# Designing an antibody Fv against a YCII-related domain-containing protein

The target, a YCII-related domain-containing protein: MKYVLLICTPVDGEELSPAEIAEDPRFTSYIHEVRTRDLVKGGARLRPASDATTVRVQGDEVLLTDGPFIESKEYIAGIDIIEVADLDEAISLASRHPAALAGGSVEVRPVWE

The starting Fv, numbered sequentially along each chain: VH: QVQLQESGPGLVKPSETLSLTCTVSGFSISGKRLHWVRQAPGKGLEWLGVISRDGRTHYNTPFTSRLTISVDTSKNQFSLKLSSVTAADTAVYYCARIGKTGFLHWGQGTLVTVSS VL: EIVLTQSPDFQSVTPKEKVTITCRASQSVDLWFHWYQQKPDQSPKLLIKHVSQLESGIPSRFSGSGSGTDFTLTINSLEAEDAATYYCQQDNEFPLTFGQGTKLEIK

Folding the sequences together gives this model.
Amino acid sequence: MKYVLLICTPVDGEELSPAEIAEDPRFTSYIHEVRTRDLVKGGARLRPASDATTVRVQGDEVLLTDGPFIESKEYIAGIDIIEVADLDEAISLASRHPAALAGGSVEVRPVWE
Amino acid sequence: QVQLQESGPGLVKPSETLSLTCTVSGFSISGKRLHWVRQAPGKGLEWLGVISRDGRTHYNTPFTSRLTISVDTSKNQFSLKLSSVTAADTAVYYCARIGKTGFLHWGQGTLVTVSS
Amino acid sequence: EIVLTQSPDFQSVTPKEKVTITCRASQSVDLWFHWYQQKPDQSPKLLIKHVSQLESGIPSRFSGSGSGTDFTLTINSLEAEDAATYYCQQDNEFPLTFGQGTKLEIK
């Protein structure tokens, strides 16, 4: 079954650099598990919400707004598309994600299939 | 507002231990990372090391045997100790914190002179 | 260890001129690359993060570009207050490293 992990970080939180990720065994263990079990089918790391552009169409007019479509205390820093047996496995994997361990959050959303 | 302030002796004798404190205000250091950077007079910036949120450290290779970075959360302070100093350790010492990315927050720096 | 090499080491410049400083990494640092300004007797100041993102409060005459191993800091119309030493820095891997610095002076 496929799930999307929405990787969320506080707007005032530090970004995890590759250097920092490589030094934490919990982070390296997560990456190793995901790779060896081929659990991640797609994904992207996103730039901060301040780099977002929001597009709306009203009639024939395209409206552009700097920033994300919603202002919140957290922003989406990335997405992973995972394939696992069930929701319990998706939650277990999300609980070991570097973002969740570093004070962010991971939203698990089932994919329409 | 985040503020960092280095403090410690400005003069240290060769072979002794250089000891500095970084006092932090404007946020709790519990679960936070802090870096130390130094700059010899007229020279460039040199990264010394970092203490991570769980107390683990990473030191730049030349300093692995002499450098200790530690944290005291009750005082909202980080500490640096550099043992067996020589004149080559004369520098301005900065504590610094990464913002979202990059070193956004720097202390004012404190000059430490190693001289007999 | 990733070595960052800046060019030039020193440049004497006239106000309103365009100034370009380069930094080359010994291996790819992806986008984990930043620029700092340091004036005499002051702490370094973050100018540009992630190659090209201008830090809040930094004048728009500063810009950054590049990718992978070759990076450029540009000051499009130099002002007298821009006389300083500029450093590049990477945090793609430990140890974190800085370039050797580029000193800009006003003629």

All structures and binding effects described here were inferred by computation, and none was measured.

## The heavy-chain loops and the target's Glu14 and Glu15

The first design combined heavy-chain Lys100Asn and Thr101Ala, and was predicted to improve binding. Lys100 had hydrogen-bonded to the target's backbone at Pro10, Gly13 and Glu15 and rested against its Tyr75, whereas Asn100 only grazed that area. Position 101 brushed target Glu15 before and after. Meanwhile, heavy-chain Arg33 and Arg97 gained contacts with target Glu14, so the smaller side chains may have let these arginines settle closer. With both edits, this became the working design.

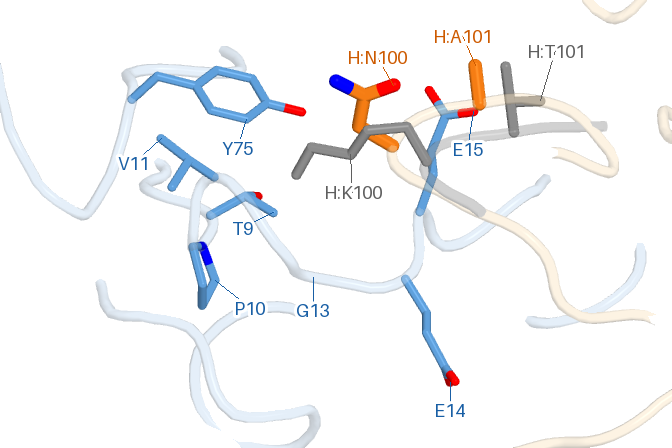
Heavy-chain Lys100Asn and Thr101Ala near target Gly13, Glu15 and Tyr75, with old side chains gray, new ones orange and target residues blue. Only one of the repeated predictions is pictured each time, with dashes for its possible hydrogen bonds; the description keeps to bonds found in a majority of the models.

Heavy-chain Gly99Lys with light-chain Ser52Asp underperformed the working design in silico and was dropped. Asp52 gained a salt bridge to target Arg47. However, the backbone hydrogen bond from Gly99 to target Glu15 gave way to a bond with target Val11, and both arginines lost contacts with Glu14. Those losses may have outweighed the new bridge.

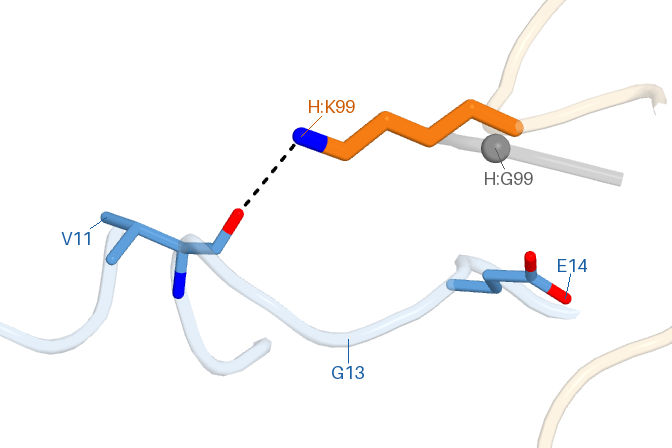
Heavy-chain Gly99Lys beside target Val11, Gly13 and Glu14.

With heavy-chain Asp54Ser and Arg97His, predicted affinity fell sharply, and neither edit was kept. Ser54 removed a negative charge near target Asp24, and heavy-chain Arg53 found salt bridges to target Glu14 and Glu20. But His97 offered Glu14 only a hydrogen bond where Arg97 had made a salt bridge, and the Gly99 backbone bond disappeared. Histidine, shorter and mostly uncharged, was probably a poor substitute.

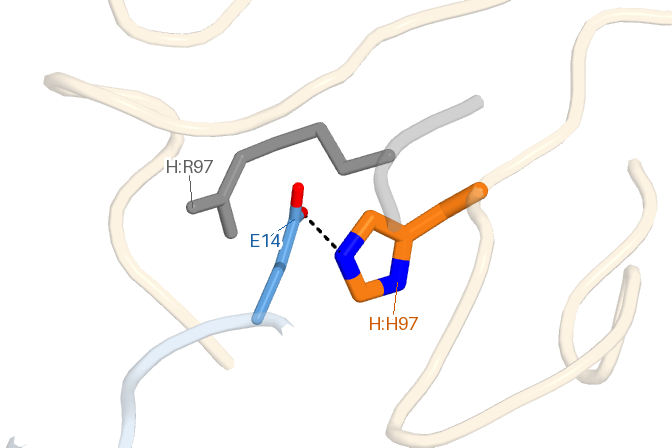
Heavy-chain Arg97His beside target Glu14.

Heavy-chain Arg53Met with light-chain Asp91Met was predicted to be harmless but no help, so the working design stayed. Met53 retained contact with target Ala102 and reached target Phe27, both reasonable nonpolar partners. Met91 lost a backbone hydrogen bond and close contact with target Ser17. The gain and loss may have cancelled, or both may have been minor.

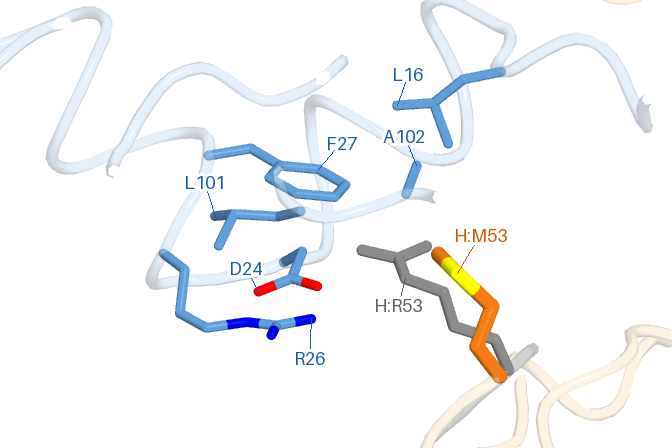
Heavy-chain Arg53Met near target Arg26, Phe27 and Ala102.

Heavy-chain Arg33Asn and Gly99Tyr were expected to reduce affinity greatly and were discarded. Arg33 had formed salt bridges with target Glu14 and Glu20 and hydrogen bonds with the backbone of Glu14 and Glu15. The new complex could not be modelled reliably, so no new contacts explain the result. Losing that charge and crowding the glycine's site were both plausible causes.

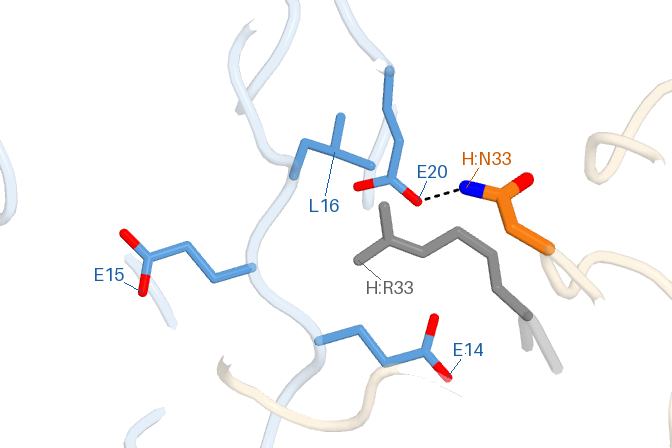
Heavy-chain Arg33Asn with target Glu14, Glu15 and Glu20.

## The target's Arg45, Arg47 and the region around Asp24

Light-chain Leu31Asp and Ser52Asp together outperformed the working design in silico. Leu31 had lain against target Arg45, and Ser52 had scarcely reached target Arg47. Each aspartate now made a salt bridge with its neighbouring arginine, while light-chain Trp32 and His50 gained contact with target Leu16 and Glu15, respectively. Matching this basic patch probably helped, though neither edit was tried alone. Both entered the working design.

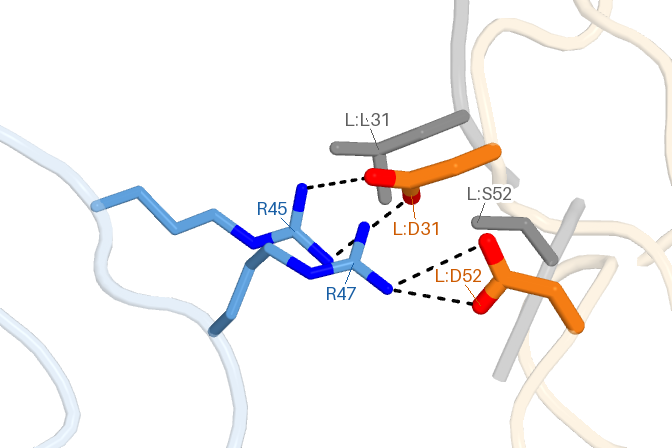
Light-chain Leu31Asp and Ser52Asp with target Arg45 and Arg47.

Heavy-chain Asp54Gly and Gly102Val were predicted to impair binding severely and were rejected. Asp54 had sat near target Asp24 and Gly102 had skimmed target Glu15, but neither replacement held a stable contact. The working design's backbone bonds from heavy-chain Gly99 and Asn100 to target Glu15 and Gly13 were lost. A branched valine may have distorted CDR-H3, although added flexibility at position 54 could also have mattered.

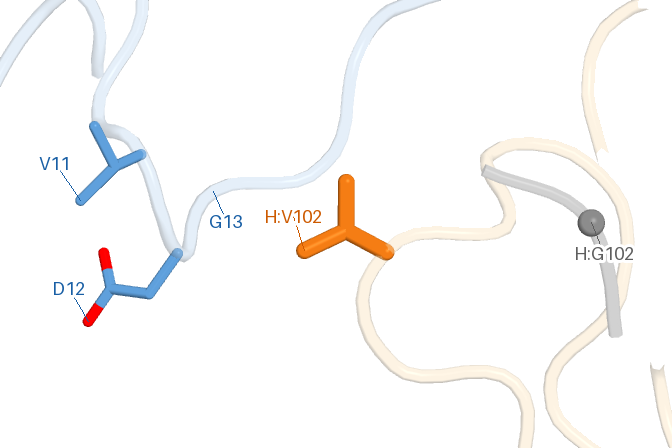
Heavy-chain Gly102Val near target Val11, Asp12 and Gly13, with the old binder superimposed on the new pose.

Light-chain Asp31Pro and Leu96Tyr lowered predicted affinity and were not retained. Leu96 had been marginal to the interface, and Tyr96 added a hydrogen bond to target Ser17. Proline, however, gave up the salt bridge to target Arg45, and the recently gained Trp32 and His50 contacts went too. The new bond apparently could not compensate.

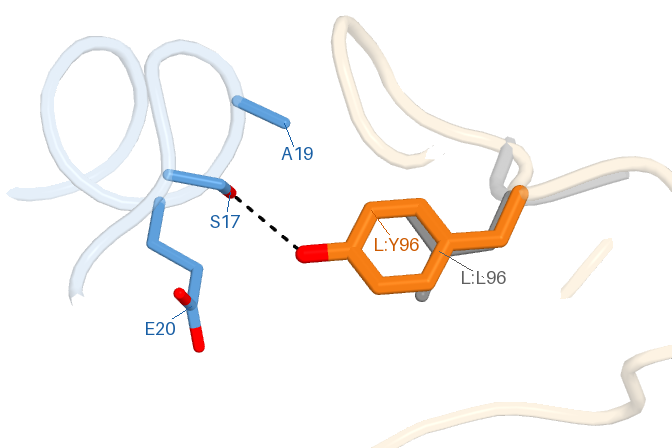
Light-chain Leu96Tyr near target Ser17, Ala19 and Glu20.

Heavy-chain Arg53Ile and His58Arg left predicted affinity about level and were not adopted. Ile53 removed a positive charge near target Arg26, and Arg58 replaced a hydrogen bond to target Glu23 with a salt bridge. Both changes looked favorable, so the contacts did not explain the lack of improvement.

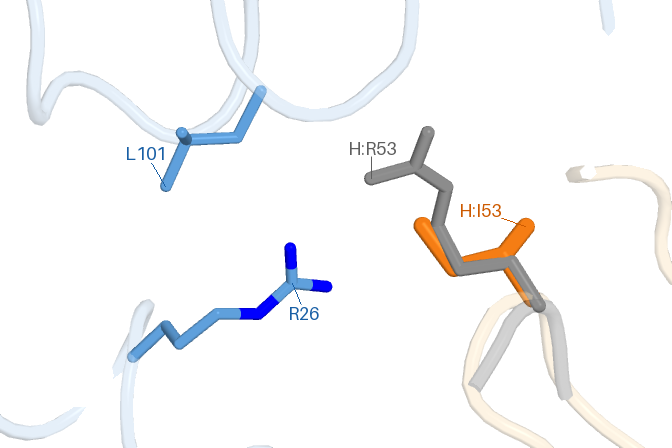
Heavy-chain Arg53Ile beside target Arg26 and Leu101.

## CDR-H3 and the light-chain contacts

Heavy-chain Arg97Asn with light-chain Asp31Pro was predicted to be very harmful and was set aside. The edits removed salt bridges to target Glu14 and Arg45, respectively, and CDR-H3 lost backbone bonds to target Gly13 and Glu15. The drop exceeded that of the earlier Asp31Pro design, which again suggested an important role for Arg97.

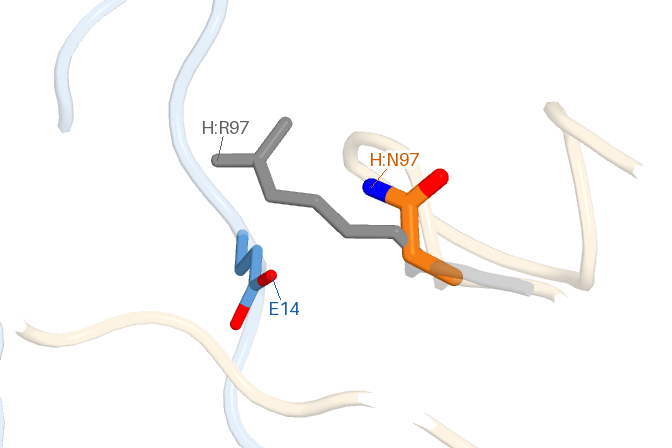
Heavy-chain Arg97Asn beside target Glu14.

The design with heavy-chain Gly99Lys and light-chain Gln53Glu underperformed by a wide margin in silico and was dropped. Gln53 had hydrogen-bonded to target Asp51. Glu53 gained a salt bridge to target Arg47 but placed its negative charge near that aspartate. Lys99 again lacked the backbone bond to target Glu15, and neighbouring Asn100 lost its bond to target Gly13.

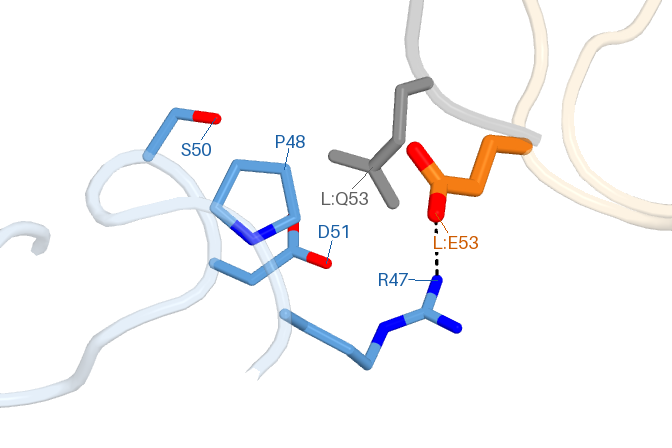
Light-chain Gln53Glu among target Arg47, Pro48 and Asp51.

When light-chain Gln53Glu was paired with heavy-chain Ile98Val, predicted affinity hardly moved, and the working design stood. Glu53 made the same trade between attraction and repulsion, while Val98 sat more snugly against target Glu15 than isoleucine had. This pointed to Gly99Lys as the likelier cause of the preceding loss.

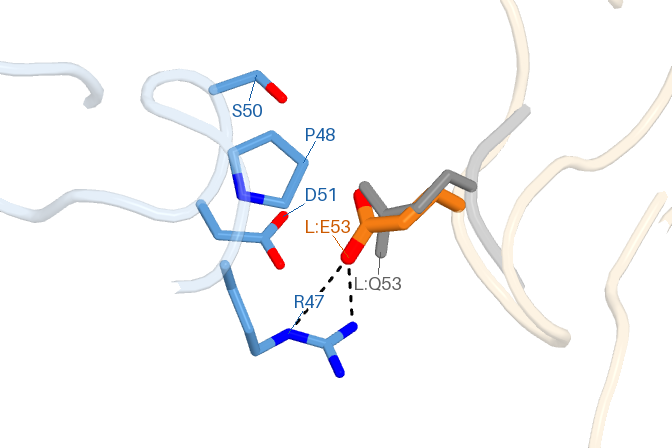
Light-chain Gln53Glu with target Arg47, Pro48, Ser50 and Asp51.

Light-chain Trp32Leu and Asp91Ile were expected to reduce affinity substantially, and neither was carried forward. The broad tryptophan ring had covered the target from Glu15 to Pro18, along with Arg45, whereas leucine retained only Pro18. Ile91 exchanged contacts with target Ser17 for one with Glu15, and light-chain Asn92 lost its backbone bond to target Ala19. Since Asp91Met had been tolerated earlier, the missing ring was the stronger suspect.

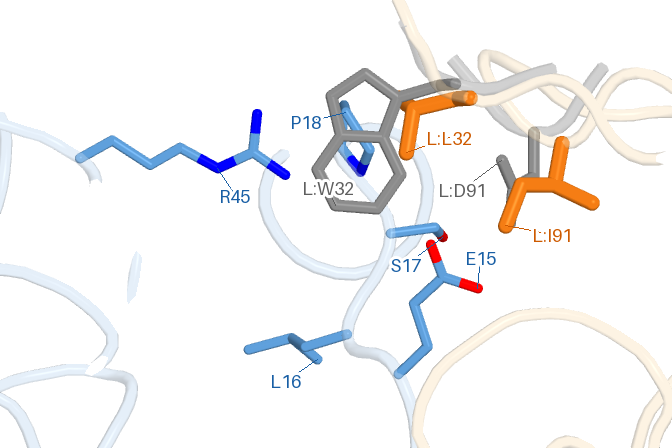
Light-chain Trp32Leu and Asp91Ile near target Glu15, Ser17, Pro18 and Arg45.

Heavy-chain Gly99Thr with light-chain Asp52Gly was predicted to impair binding and was rejected. Threonine preserved the backbone bond to target Glu15, so that bond alone was not enough. Gly52 lost the salt bridge to target Arg47, and light-chain Trp32 lost contact with target Arg45. A looser hold on the basic patch was a plausible cause, though threonine's bulk could have contributed.

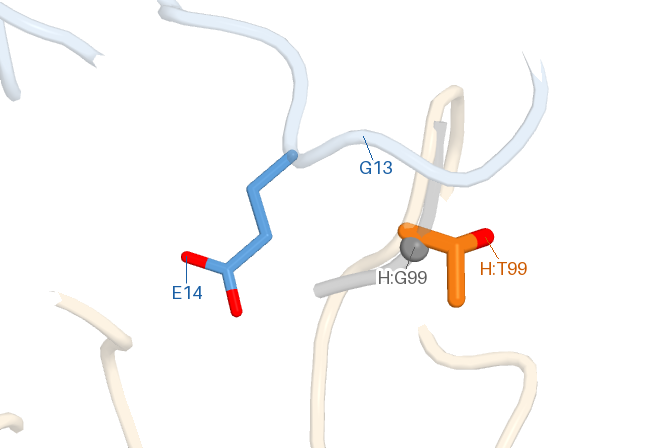
Heavy-chain Gly99Thr beside target Gly13 and Glu14.

## The target's Glu14 loop and adjoining helix

Heavy-chain Lys32Asp and Ile98Leu made predicted affinity fall and were left out. Lys32 had rested against target Glu14, where aspartate now introduced a like charge, and heavy-chain Arg33 and Arg97 both lost contacts with that glutamate. Position 98 touched the target only lightly with either residue, making repulsion the simpler explanation.

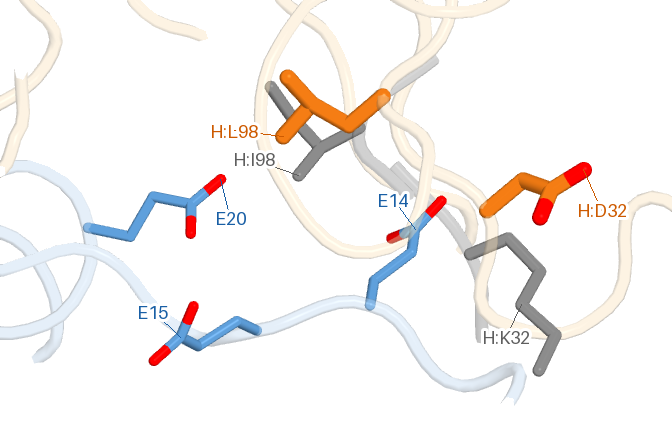
Heavy-chain Lys32Asp and Ile98Leu near target Glu14, Glu15 and Glu20.

Heavy-chain Gly99Lys with light-chain Asn92Tyr was predicted to be harmful and was not kept. Tyr92 preserved the backbone bond to target Ala19 and added contact with target Pro18, a natural partner for an aromatic ring. Lys99 once more lost the bond to target Glu15, and contacts with target Gly13 and Glu14 thinned, suggesting that lysine disturbed the loop's fit.

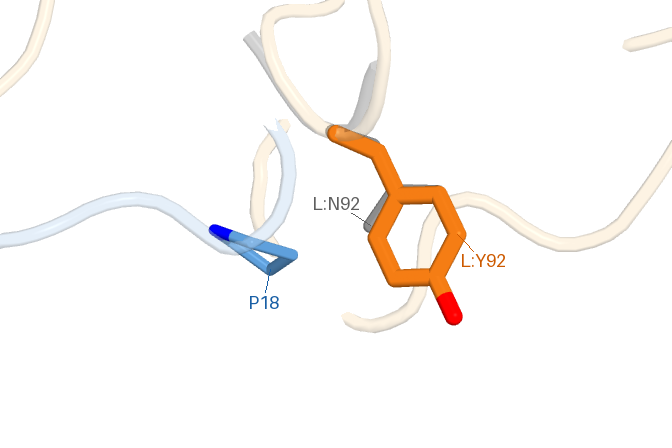
Light-chain Asn92Tyr beside target Pro18.

## The whole interface

The best design was the sixth, carrying heavy-chain Lys100Asn and Thr101Ala with light-chain Leu31Asp and Ser52Asp. It far outperformed the starting Fv in silico, and its interface was modelled with confidence.

Its sequence: VH: QVQLQESGPGLVKPSETLSLTCTVSGFSISGKRLHWVRQAPGKGLEWLGVISRDGRTHYNTPFTSRLTISVDTSKNQFSLKLSSVTAADTAVYYCARIGNAGFLHWGQGTLVTVSS VL: EIVLTQSPDFQSVTPKEKVTITCRASQSVDDWFHWYQQKPDQSPKLLIKHVDQLESGIPSRFSGSGSGTDFTLTINSLEAEDAATYYCQQDNEFPLTFGQGTKLEIK

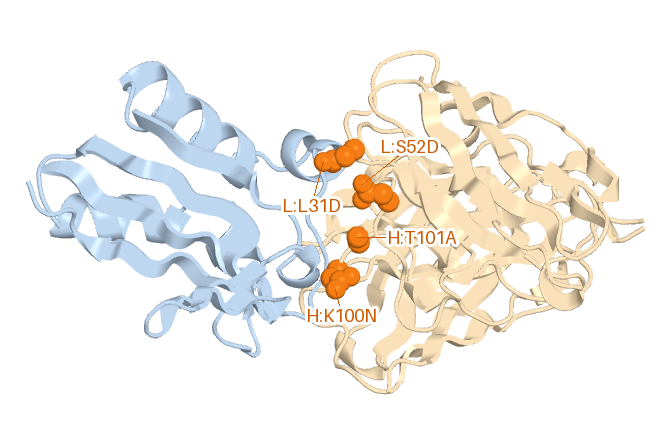
The final complex, with the target pale blue, the binder pale orange and side chains that differ from the start as orange spheres.

Because edits came in pairs, preferences at single positions remain inferences. The predictions favored positive heavy-chain residues facing the target's acidic stretch: Lys32, Arg33 and Arg97 around Glu14, with Arg33 also reaching Glu20. They also favored a compact CDR-H3, with Gly99, Asn100, Ala101 and Gly102, lying close enough to bond with the target's backbone.

On the light-chain side, they favored aspartates at positions 31 and 52 opposite target Arg45 and Arg47, and the large aromatic Trp32 across target Glu15 to Pro18. Heavy-chain positions 53, 58 and 98 and light-chain positions 53 and 91 tolerated some substitutions without predicted gain.

The predictions argued against replacing heavy-chain Arg33 or Arg97, putting an acid beside target Glu14, enlarging the CDR-H3 glycines, shrinking light-chain Trp32 or removing the aspartates at the basic patch, even when the same design gained a contact elsewhere.